Antibody variants against a kringle domain of mouse prothrombin

The surface we are looking at belongs to a kringle domain of mouse prothrombin. The part our antibody covers includes a helical stretch bearing lysines, a group of aromatic side chains on strands, and loops that mix acidic residues with proline, glycine and glutamine. Every structure and outcome here is a computed prediction, and none comes from an experiment.

Here is the target: CLTERGRLYQGNLAVTTLGSPCLPWNSLPAKTLSKYQDFDPEVKLVENFCRNPDWDEEGAWCYVAGQPGDFEYCNLNY

And here is the starting antibody Fv: VH: QVQLQESGPGLVKPSQTLSLTCSFSGFSDDTGRDDVGWIRQPSGKGLEWLAHIDYNGDTYYNPSLKSRLTISKDTSKNQVSLKITSVTAADTAVYFCAHSDYDDDYFDYWGQGTLVTVSS VL: DIQMTQSTSSLSASVGDRVTITCRASQSIHLDLNWYQQKPGKAVKLLIYYARNLESGVPSRFSGSGSGTDYTLTISSLQQEDFATYFCQQSAFAPYTFGQGTKLEIK

Structure prediction before any mutation:
């Protein structure tokens, strides 16, 4: 079950609403990895799964291929 | 020590092409992955990112201006150039070049800026 | 494009004051928010990158905070050399847009 705009989501969805594959959270450049310490530590950033570690009001998201730092939102079933 | 310095024509007439050069030195990093970008500031106004060129020579442009911009690099001279075609009074601004590490989209060292005025 | 709004265009303060400058993005930028200082006749200086990280050589009285769409720059005890214009900039999506600036003036 999902609640809190995907904040509590710990499932395995790894594709965005636009159809893009999510990148693994630990595969990003060091500059992006350094931001993770400022995210909610209760949100585990596992593999390439959609998560909402900064409590985005638009819901869970992930990084995608493209320019550095590109991200897209995921369509979670709540 | 990273240093950047802009040079440009000072005055350009409408419809002409504005050419700017950024001369840089002191790009010392562990990767040799240094990017150079151009940002402008009209008098008394905010900053506008224009373009950057990465260490591989790949170019990135502000989409609203892309048709008028060309950024290029001459590594033998440690120079990056920006051209803006078909200028108007709206292109009057102080133009800055600035450094970033590859994969960074923030600029850690800036030049002093050079004023370009577009006037008939 | 992501619009960056600094709601205060000018702020008056005295040396020793605690000063807070705010910046709001038109959509979430996931900590991709940077702060710059501009003084007349000087090169623009990076202060804070990725919302909260102090750039090397920047005094510790500067700090950044925020998440999502709302970010702040704080100067804990204002010094004479801190009177300048401060810009936020988002680096999440091109074009990398800047706020219009907040000019910090001596009271």
């Amino acid at each position: 079950c999902l609640t809190e705009r995907g904040r509590l989501y710990q499932g395995n969805l790894a594709v965005t609403t636009l159809g893009s594959p999510c990148l693994p959270w630990n595969s990003l450049p060091a500059k992006t990895l350094s931001k993770y310490q400022d995210f909610d530590p209760e949100v585990k950033l596992v593999e390439n799964f959609c998560r909402n570690p900064d409590w985005d009001e638009e819901g869970a998201w992930c990084y995608v291929a493209g320019q550095p730092g590109d991200f897209e939102y995921c369509n979670l079933n709540y | 020590q990273v240093q950047l310095q802009e040079s440009g024509p000072g005055l350009v007439k409408p419809s002409q092409t504005l050419s700017l050069t950024c001369s840089f030195s002191g790009f010392s990093d562990d990767t040799g992955r240094d990017d150079v970008g151009w940002i402008r500031q009209p008098s008394g106004k905010g900053l506008e990112w224009l373009a950057h060129i990465d260490y591989n020579g790949d170019t990135y442009y502000n989409p609203s201006l892309k048709s008028r911009l060309t950024i290029s690099k001459d590594t033998s001279k440690n120079q990056v150039s920006l051209k803006i075609t078909s200028v108007t009074a709206a292109d009057t601004a102080v133009y800055f070049c600035a450094h970033s590490d590859y994969d960074d989209d923030y600029f850690d060292y800036w030049g002093q800026g050079t004023l370009v005025t577009v006037s008939s | 494009d992501i619009q960056m709004t600094q709601s205060t265009s000018s702020l008056s303060a005295s040396v020793g004051d605690r000063v807070t400058i705010t910046c709001r993005a038109s959509q979430s930028i996931h900590l991709d928010l940077n702060w710059y200082q501009q003084k007349p006749g000087k090169a623009v200086k990076l202060l804070i990158y990725y919302a909260r990280n102090l750039e090397s050589g920047v005094p510790s009285r500067f700090s950044g905070s925020g998440s999502g769409t709302d970010y702040t720059l704080t100067i804990s005890s204002l010094q004479q050399e801190d009177f300048a214009t401060y810009f936020c900039q988002q680096s999440a999506f091109a074009p990398y847009t800047f706020g219009q600036g907040t000019k910090l003036e001596i009271k």

Numbering runs sequentially along each chain. Binder residues carry the label VH or VL, and all others belong to the target. At the start, VH Asp103, VH Asp104 and VH Asp105 gather around Lys31. VL His30 sits among Asp54, Asp56, Trp61 and Phe71, and VL Asp32 pairs with Lys35. Each trial makes one swap in the best design so far, which we call the baseline.

We begin in CDR-H3 with VH D104W, which is predicted to bind worse than the baseline. The aspartate rests against Lys31, whereas the tryptophan variant cannot be placed reliably on the target. A small acid plausibly suits that lysine better than a bulky ring does, and we keep it.

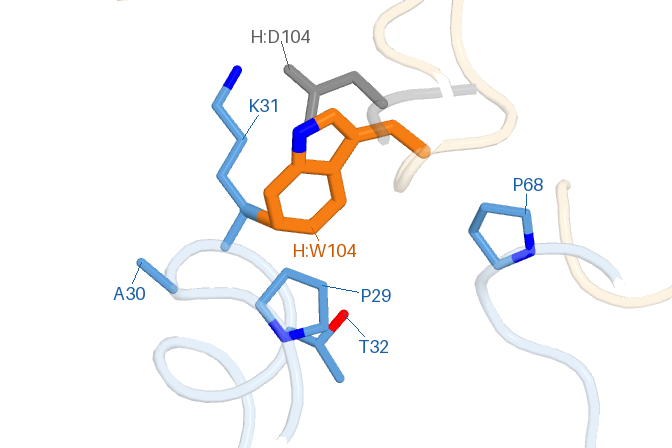
VH D104W is shown near target Pro29, Lys31 and Pro68, with the old side chain gray, the new one orange and target residues blue. Each close-up shows one of several predicted models, with close polar atoms joined by dashes; the text follows the consensus of the predictions, so the two can differ.

With VL F93Y, in CDR-L3, the binder is expected to hold the target much as before. The phenylalanine lies against Phe71, while the tyrosine only grazes Phe71 and Asp70. The added hydroxyl finds no hydrogen-bond partner on the target, and the baseline stands.

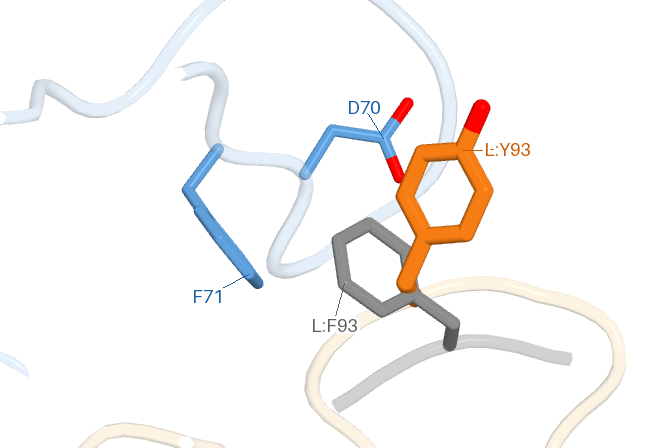
VL F93Y is shown beside target Asp70 and Phe71.

Relative to the baseline, VL Y50E in CDR-L2 makes a roughly equivalent binder in the prediction. The tyrosine leans on Lys31 and Lys35, but the glutamate ends up against Asp38, a like charge. The whole pose shifts, and VL Ser67 gains a hydrogen bond to the Trp55 backbone. Such gains may offset the losses, and the swap is not kept.

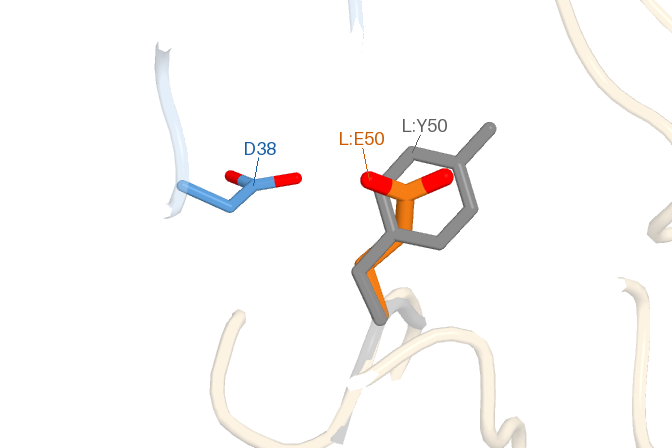
VL Y50E is shown with target Asp38, the old binder overlaid on the new pose.

If VL A94R is introduced into CDR-L3, predicted binding improves greatly. The alanine hardly reaches Gln67. The arginine lies along that glutamine and forms a salt bridge with Asp70, while VH Tyr106 and VL Tyr49 settle against Lys31. A long, positive side chain appears to engage an acid that was out of alanine's reach. This variant becomes the baseline.

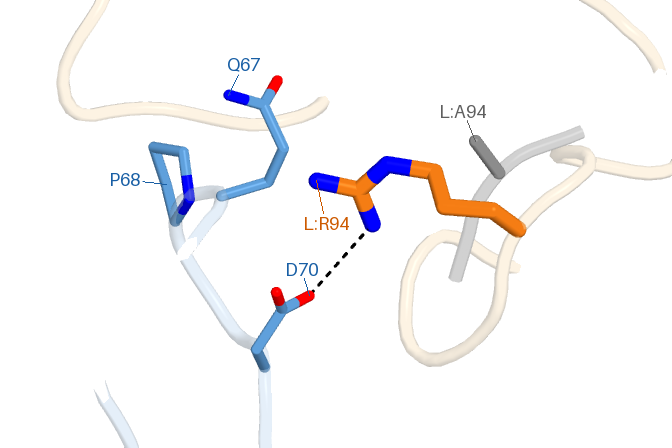
VL A94R is shown with target Gln67, Pro68 and Asp70.

The VH Y60H variant, modelled with the target, seems a weaker binder. In CDR-H2, the tyrosine rests on Gln67, and the histidine keeps that contact and adds a hydrogen bond. Elsewhere, however, VH Tyr106 leaves Lys31 and VL His30 loses a hydrogen bond to Trp61, which may outweigh the gain. We stay with tyrosine.

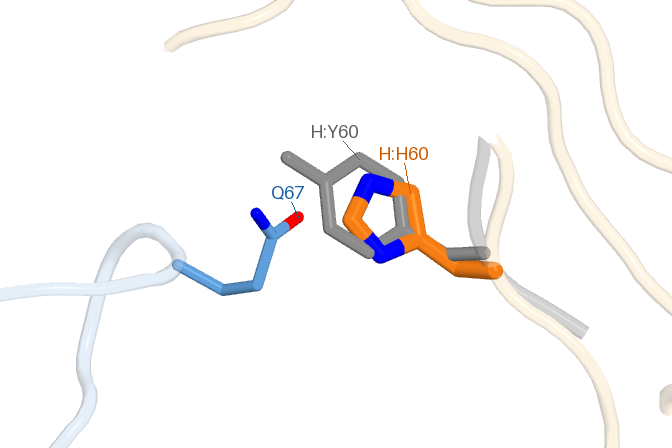
VH Y60H is shown next to target Gln67.

Against the baseline, VL H30F in CDR-L1 is predicted to bind far worse. The histidine hydrogen-bonds to Asp54, Asp56 and Trp61 and nestles against Phe71, while its backbone bonds to Lys35. With phenylalanine, no dependable pose emerges. That ring has no nitrogens to donate or accept hydrogen bonds, so aromatic character alone is probably not enough here. The histidine stays.

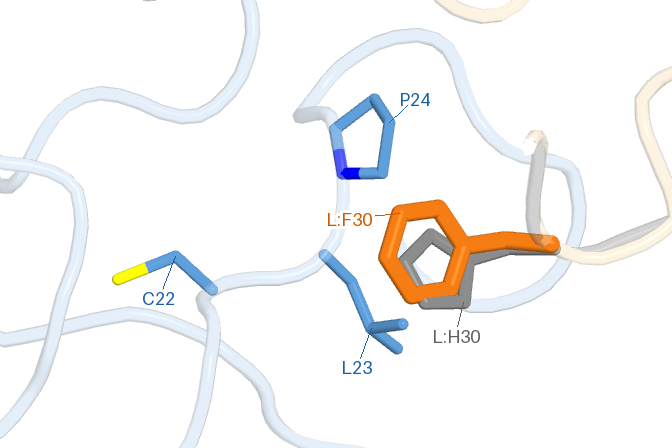
VL H30F is shown with target Cys22, Leu23 and Pro24, the old binder overlaid on the new pose.

With VL D32Q, in the same loop, the binder is expected to hold the target much less tightly. The aspartate forms a salt bridge with Lys35. The glutamine still hydrogen-bonds to that lysine and also reaches the Gly69 backbone, but it carries no charge. The added neutral contacts apparently cannot replace the ion pair, so we keep the aspartate.

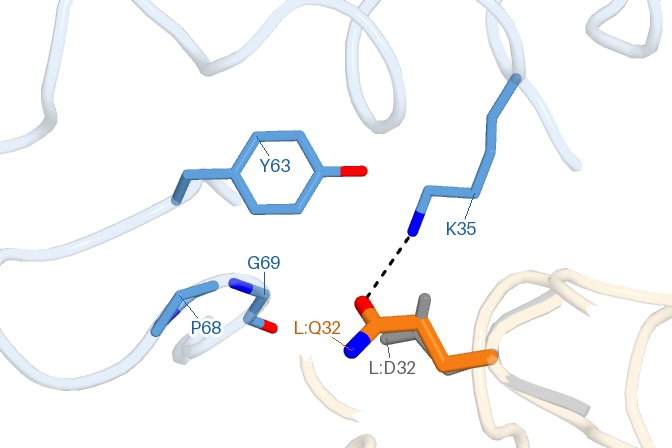
VL D32Q is shown with target Lys35, Tyr63, Pro68 and Gly69.

Back in CDR-H3, VH D103I makes a far poorer predicted binder than the baseline. The aspartate sits against Pro29, and with isoleucine the antibody's placement becomes uncertain. A hydrophobic side chain might seem a natural neighbour for proline, but isoleucine branches close to the backbone and may disturb the loop. We set the swap aside.

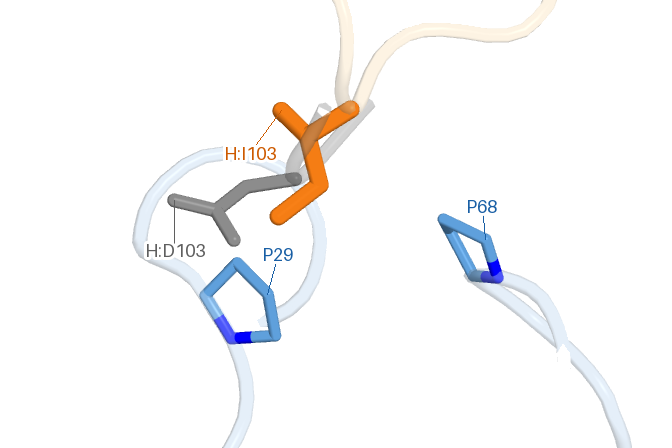
VH D103I is shown with target Pro29 and Pro68.

If we introduce VH Y102G next door, computed binding weakens sharply. Tyrosine and glycine both merely brush Pro68, so the direct contacts do not explain it. Elsewhere, VH Tyr106 and VL Tyr49 come off Lys31, and VL Arg52 loses its salt bridge with Asp38. Perhaps the ring supports the shape of CDR-H3 and glycine lets it slacken. The baseline is unchanged.

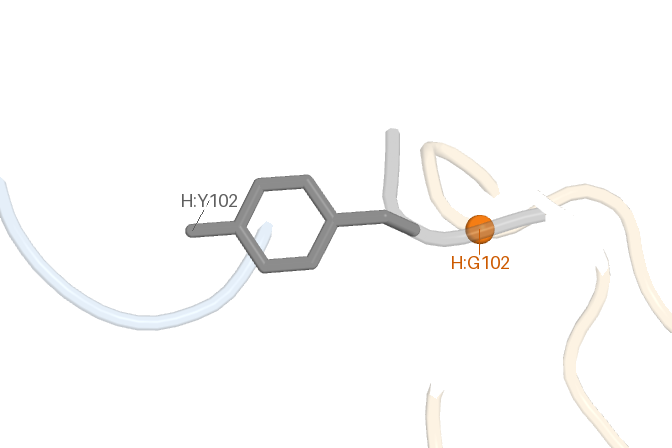
VH Y102G is shown with no target residue close enough to draw.

The VL F93R variant, modelled in the complex, seems a slightly stronger binder. Like the phenylalanine, the arginine lies against Phe71, and it adds a hydrogen bond to that residue's backbone. Tyrosine made no such bond, so the small gain may come from a flexible chain with a donor at its tip. We carry this swap forward with VL A94R.

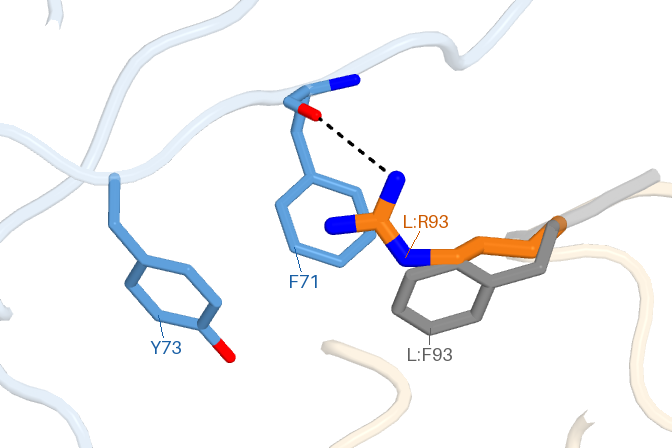
VL F93R is shown beside target Phe71 and Tyr73.

Versus this new baseline, VL H30M is predicted to bind far worse. The histidine bonds to Asp54 and Asp56 while touching Trp61 and Phe71, and the methionine variant yields no trustworthy pose. Methionine could in principle adapt to aromatic neighbours, but like phenylalanine it has no side-chain donor for the acids. Again we keep histidine.

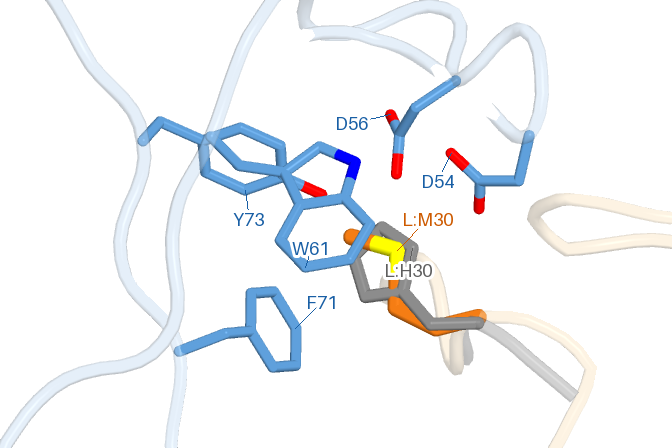
VL H30M is shown among target Asp54, Asp56, Trp61, Phe71 and Tyr73.

With VH D105K, in CDR-H3, the binder is expected to grip the target more tightly. This aspartate paired with Lys31 at the start, but in the current baseline it only skims Pro68 and Gly69. The lysine lies against Gly69 and hydrogen-bonds to its backbone, and VH Tyr102 closes onto Pro68, although some contacts with Gln67 are lost. Lysine's reach and its ability to donate a hydrogen bond probably matter, and the swap joins the baseline.

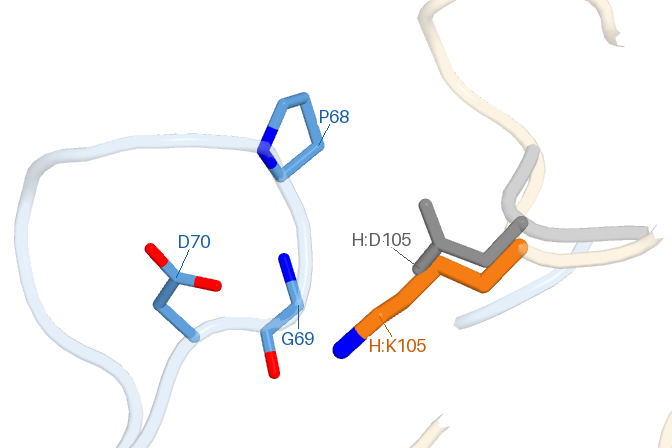
VH D105K is shown with target Pro68, Gly69 and Asp70.

Relative to that baseline, VH D103Y gives about the same predicted binding. The tyrosine keeps the aspartate's contact with Pro29 and extends to Pro68, with no evident benefit. This suggests that isoleucine's trouble came from something other than lost charge or added size, possibly its shape. The aspartate remains.

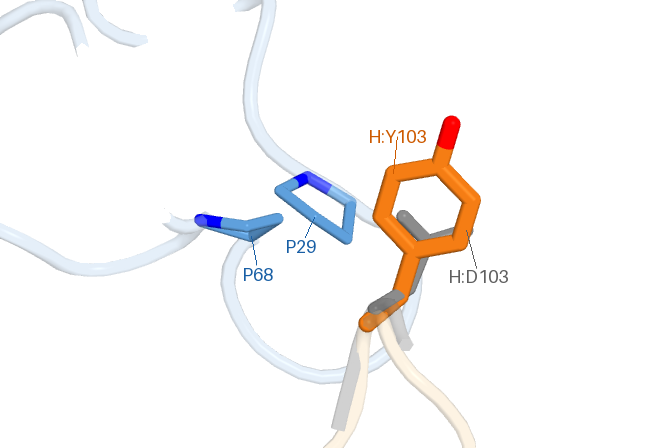
VH D103Y is shown near target Pro29 and Pro68.

If VH K105M is introduced, modelled binding weakens. The lysine's contact and hydrogen bond with Gly69 disappear, and the methionine scarcely meets Gln67. VH Asp104 also loses its salt bridge with Lys31. Methionine offers similar length without the amino group, which points to that charged donor as the useful part. We keep lysine.

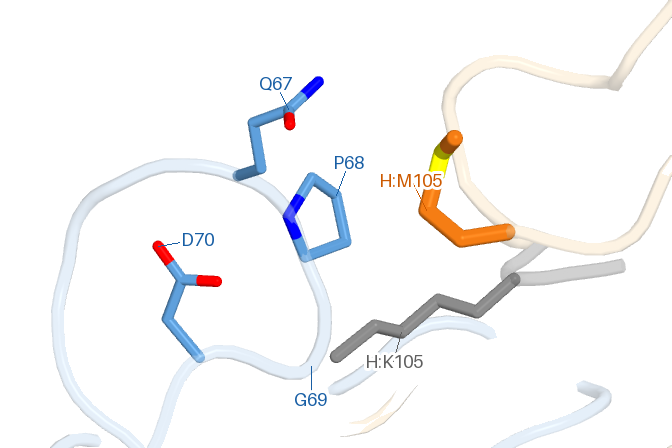
VH K105M is shown with target Gln67, Pro68, Gly69 and Asp70.

The VH Y102W variant, modelled with the target, seems a slightly weaker binder. Both rings rest on Pro68, and the contacts offer no clear reason for the dip. The penalty is much milder than with glycine, which fits a role for an aromatic ring at this position. The tyrosine stays.

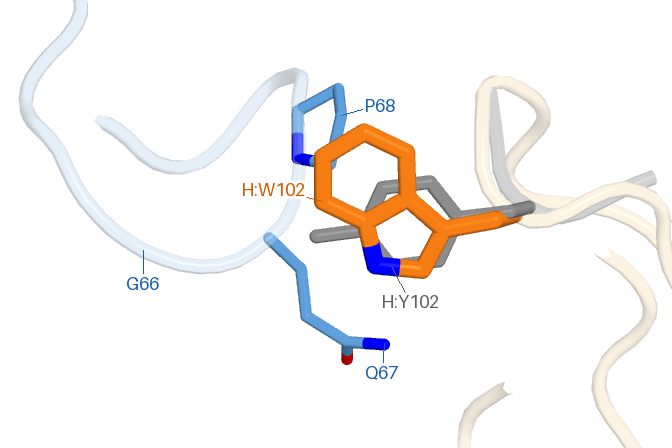
VH Y102W is shown with target Gly66, Gln67 and Pro68.

That leaves the variant carrying VL A94R, VL F93R and VH D105K as the best of the series. It is predicted to bind far better than the start, and its interface is modelled with confidence.

Here is its sequence: VH: QVQLQESGPGLVKPSQTLSLTCSFSGFSDDTGRDDVGWIRQPSGKGLEWLAHIDYNGDTYYNPSLKSRLTISKDTSKNQVSLKITSVTAADTAVYFCAHSDYDDKYFDYWGQGTLVTVSS VL: DIQMTQSTSSLSASVGDRVTITCRASQSIHLDLNWYQQKPGKAVKLLIYYARNLESGVPSRFSGSGSGTDYTLTISSLQQEDFATYFCQQSARRPYTFGQGTKLEIK

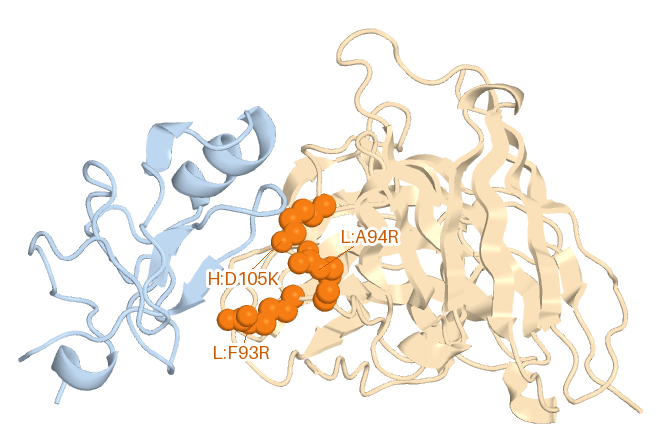
The whole final complex is shown with the target pale blue, the binder pale orange and the side chains that differ from the start as orange spheres.

So what does this target want from a binder? On the VL side, the predictions favor histidine at VL 30, where a polar ring can meet both acids and aromatics, and aspartate at VL 32, opposite Lys35. They strongly favor arginine over alanine at VL 94, within reach of Asp70, and slightly favor arginine at VL 93, against Phe71. The backbone hydrogen bond from VL Arg93 is absent in the final model, so we should not lean on it.

On the VH side, they favor lysine at VH 105 for the Gly69 backbone, aspartate at VH 104 beside Lys31, and tyrosines at VH 102 and VH 60, against Pro68 and Gln67 respectively. There is some latitude at VH 103, which accepts aspartate or tyrosine, and at VL 50, which accepts glutamate with a shift in pose.

The predictions argue most strongly against nonpolar replacements at VL 30, a neutral amide at VL 32, glycine at VH 102 and isoleucine at VH 103. Across this surface, they seem to reward well-placed charges and hydrogen-bond donors more than extra contact alone.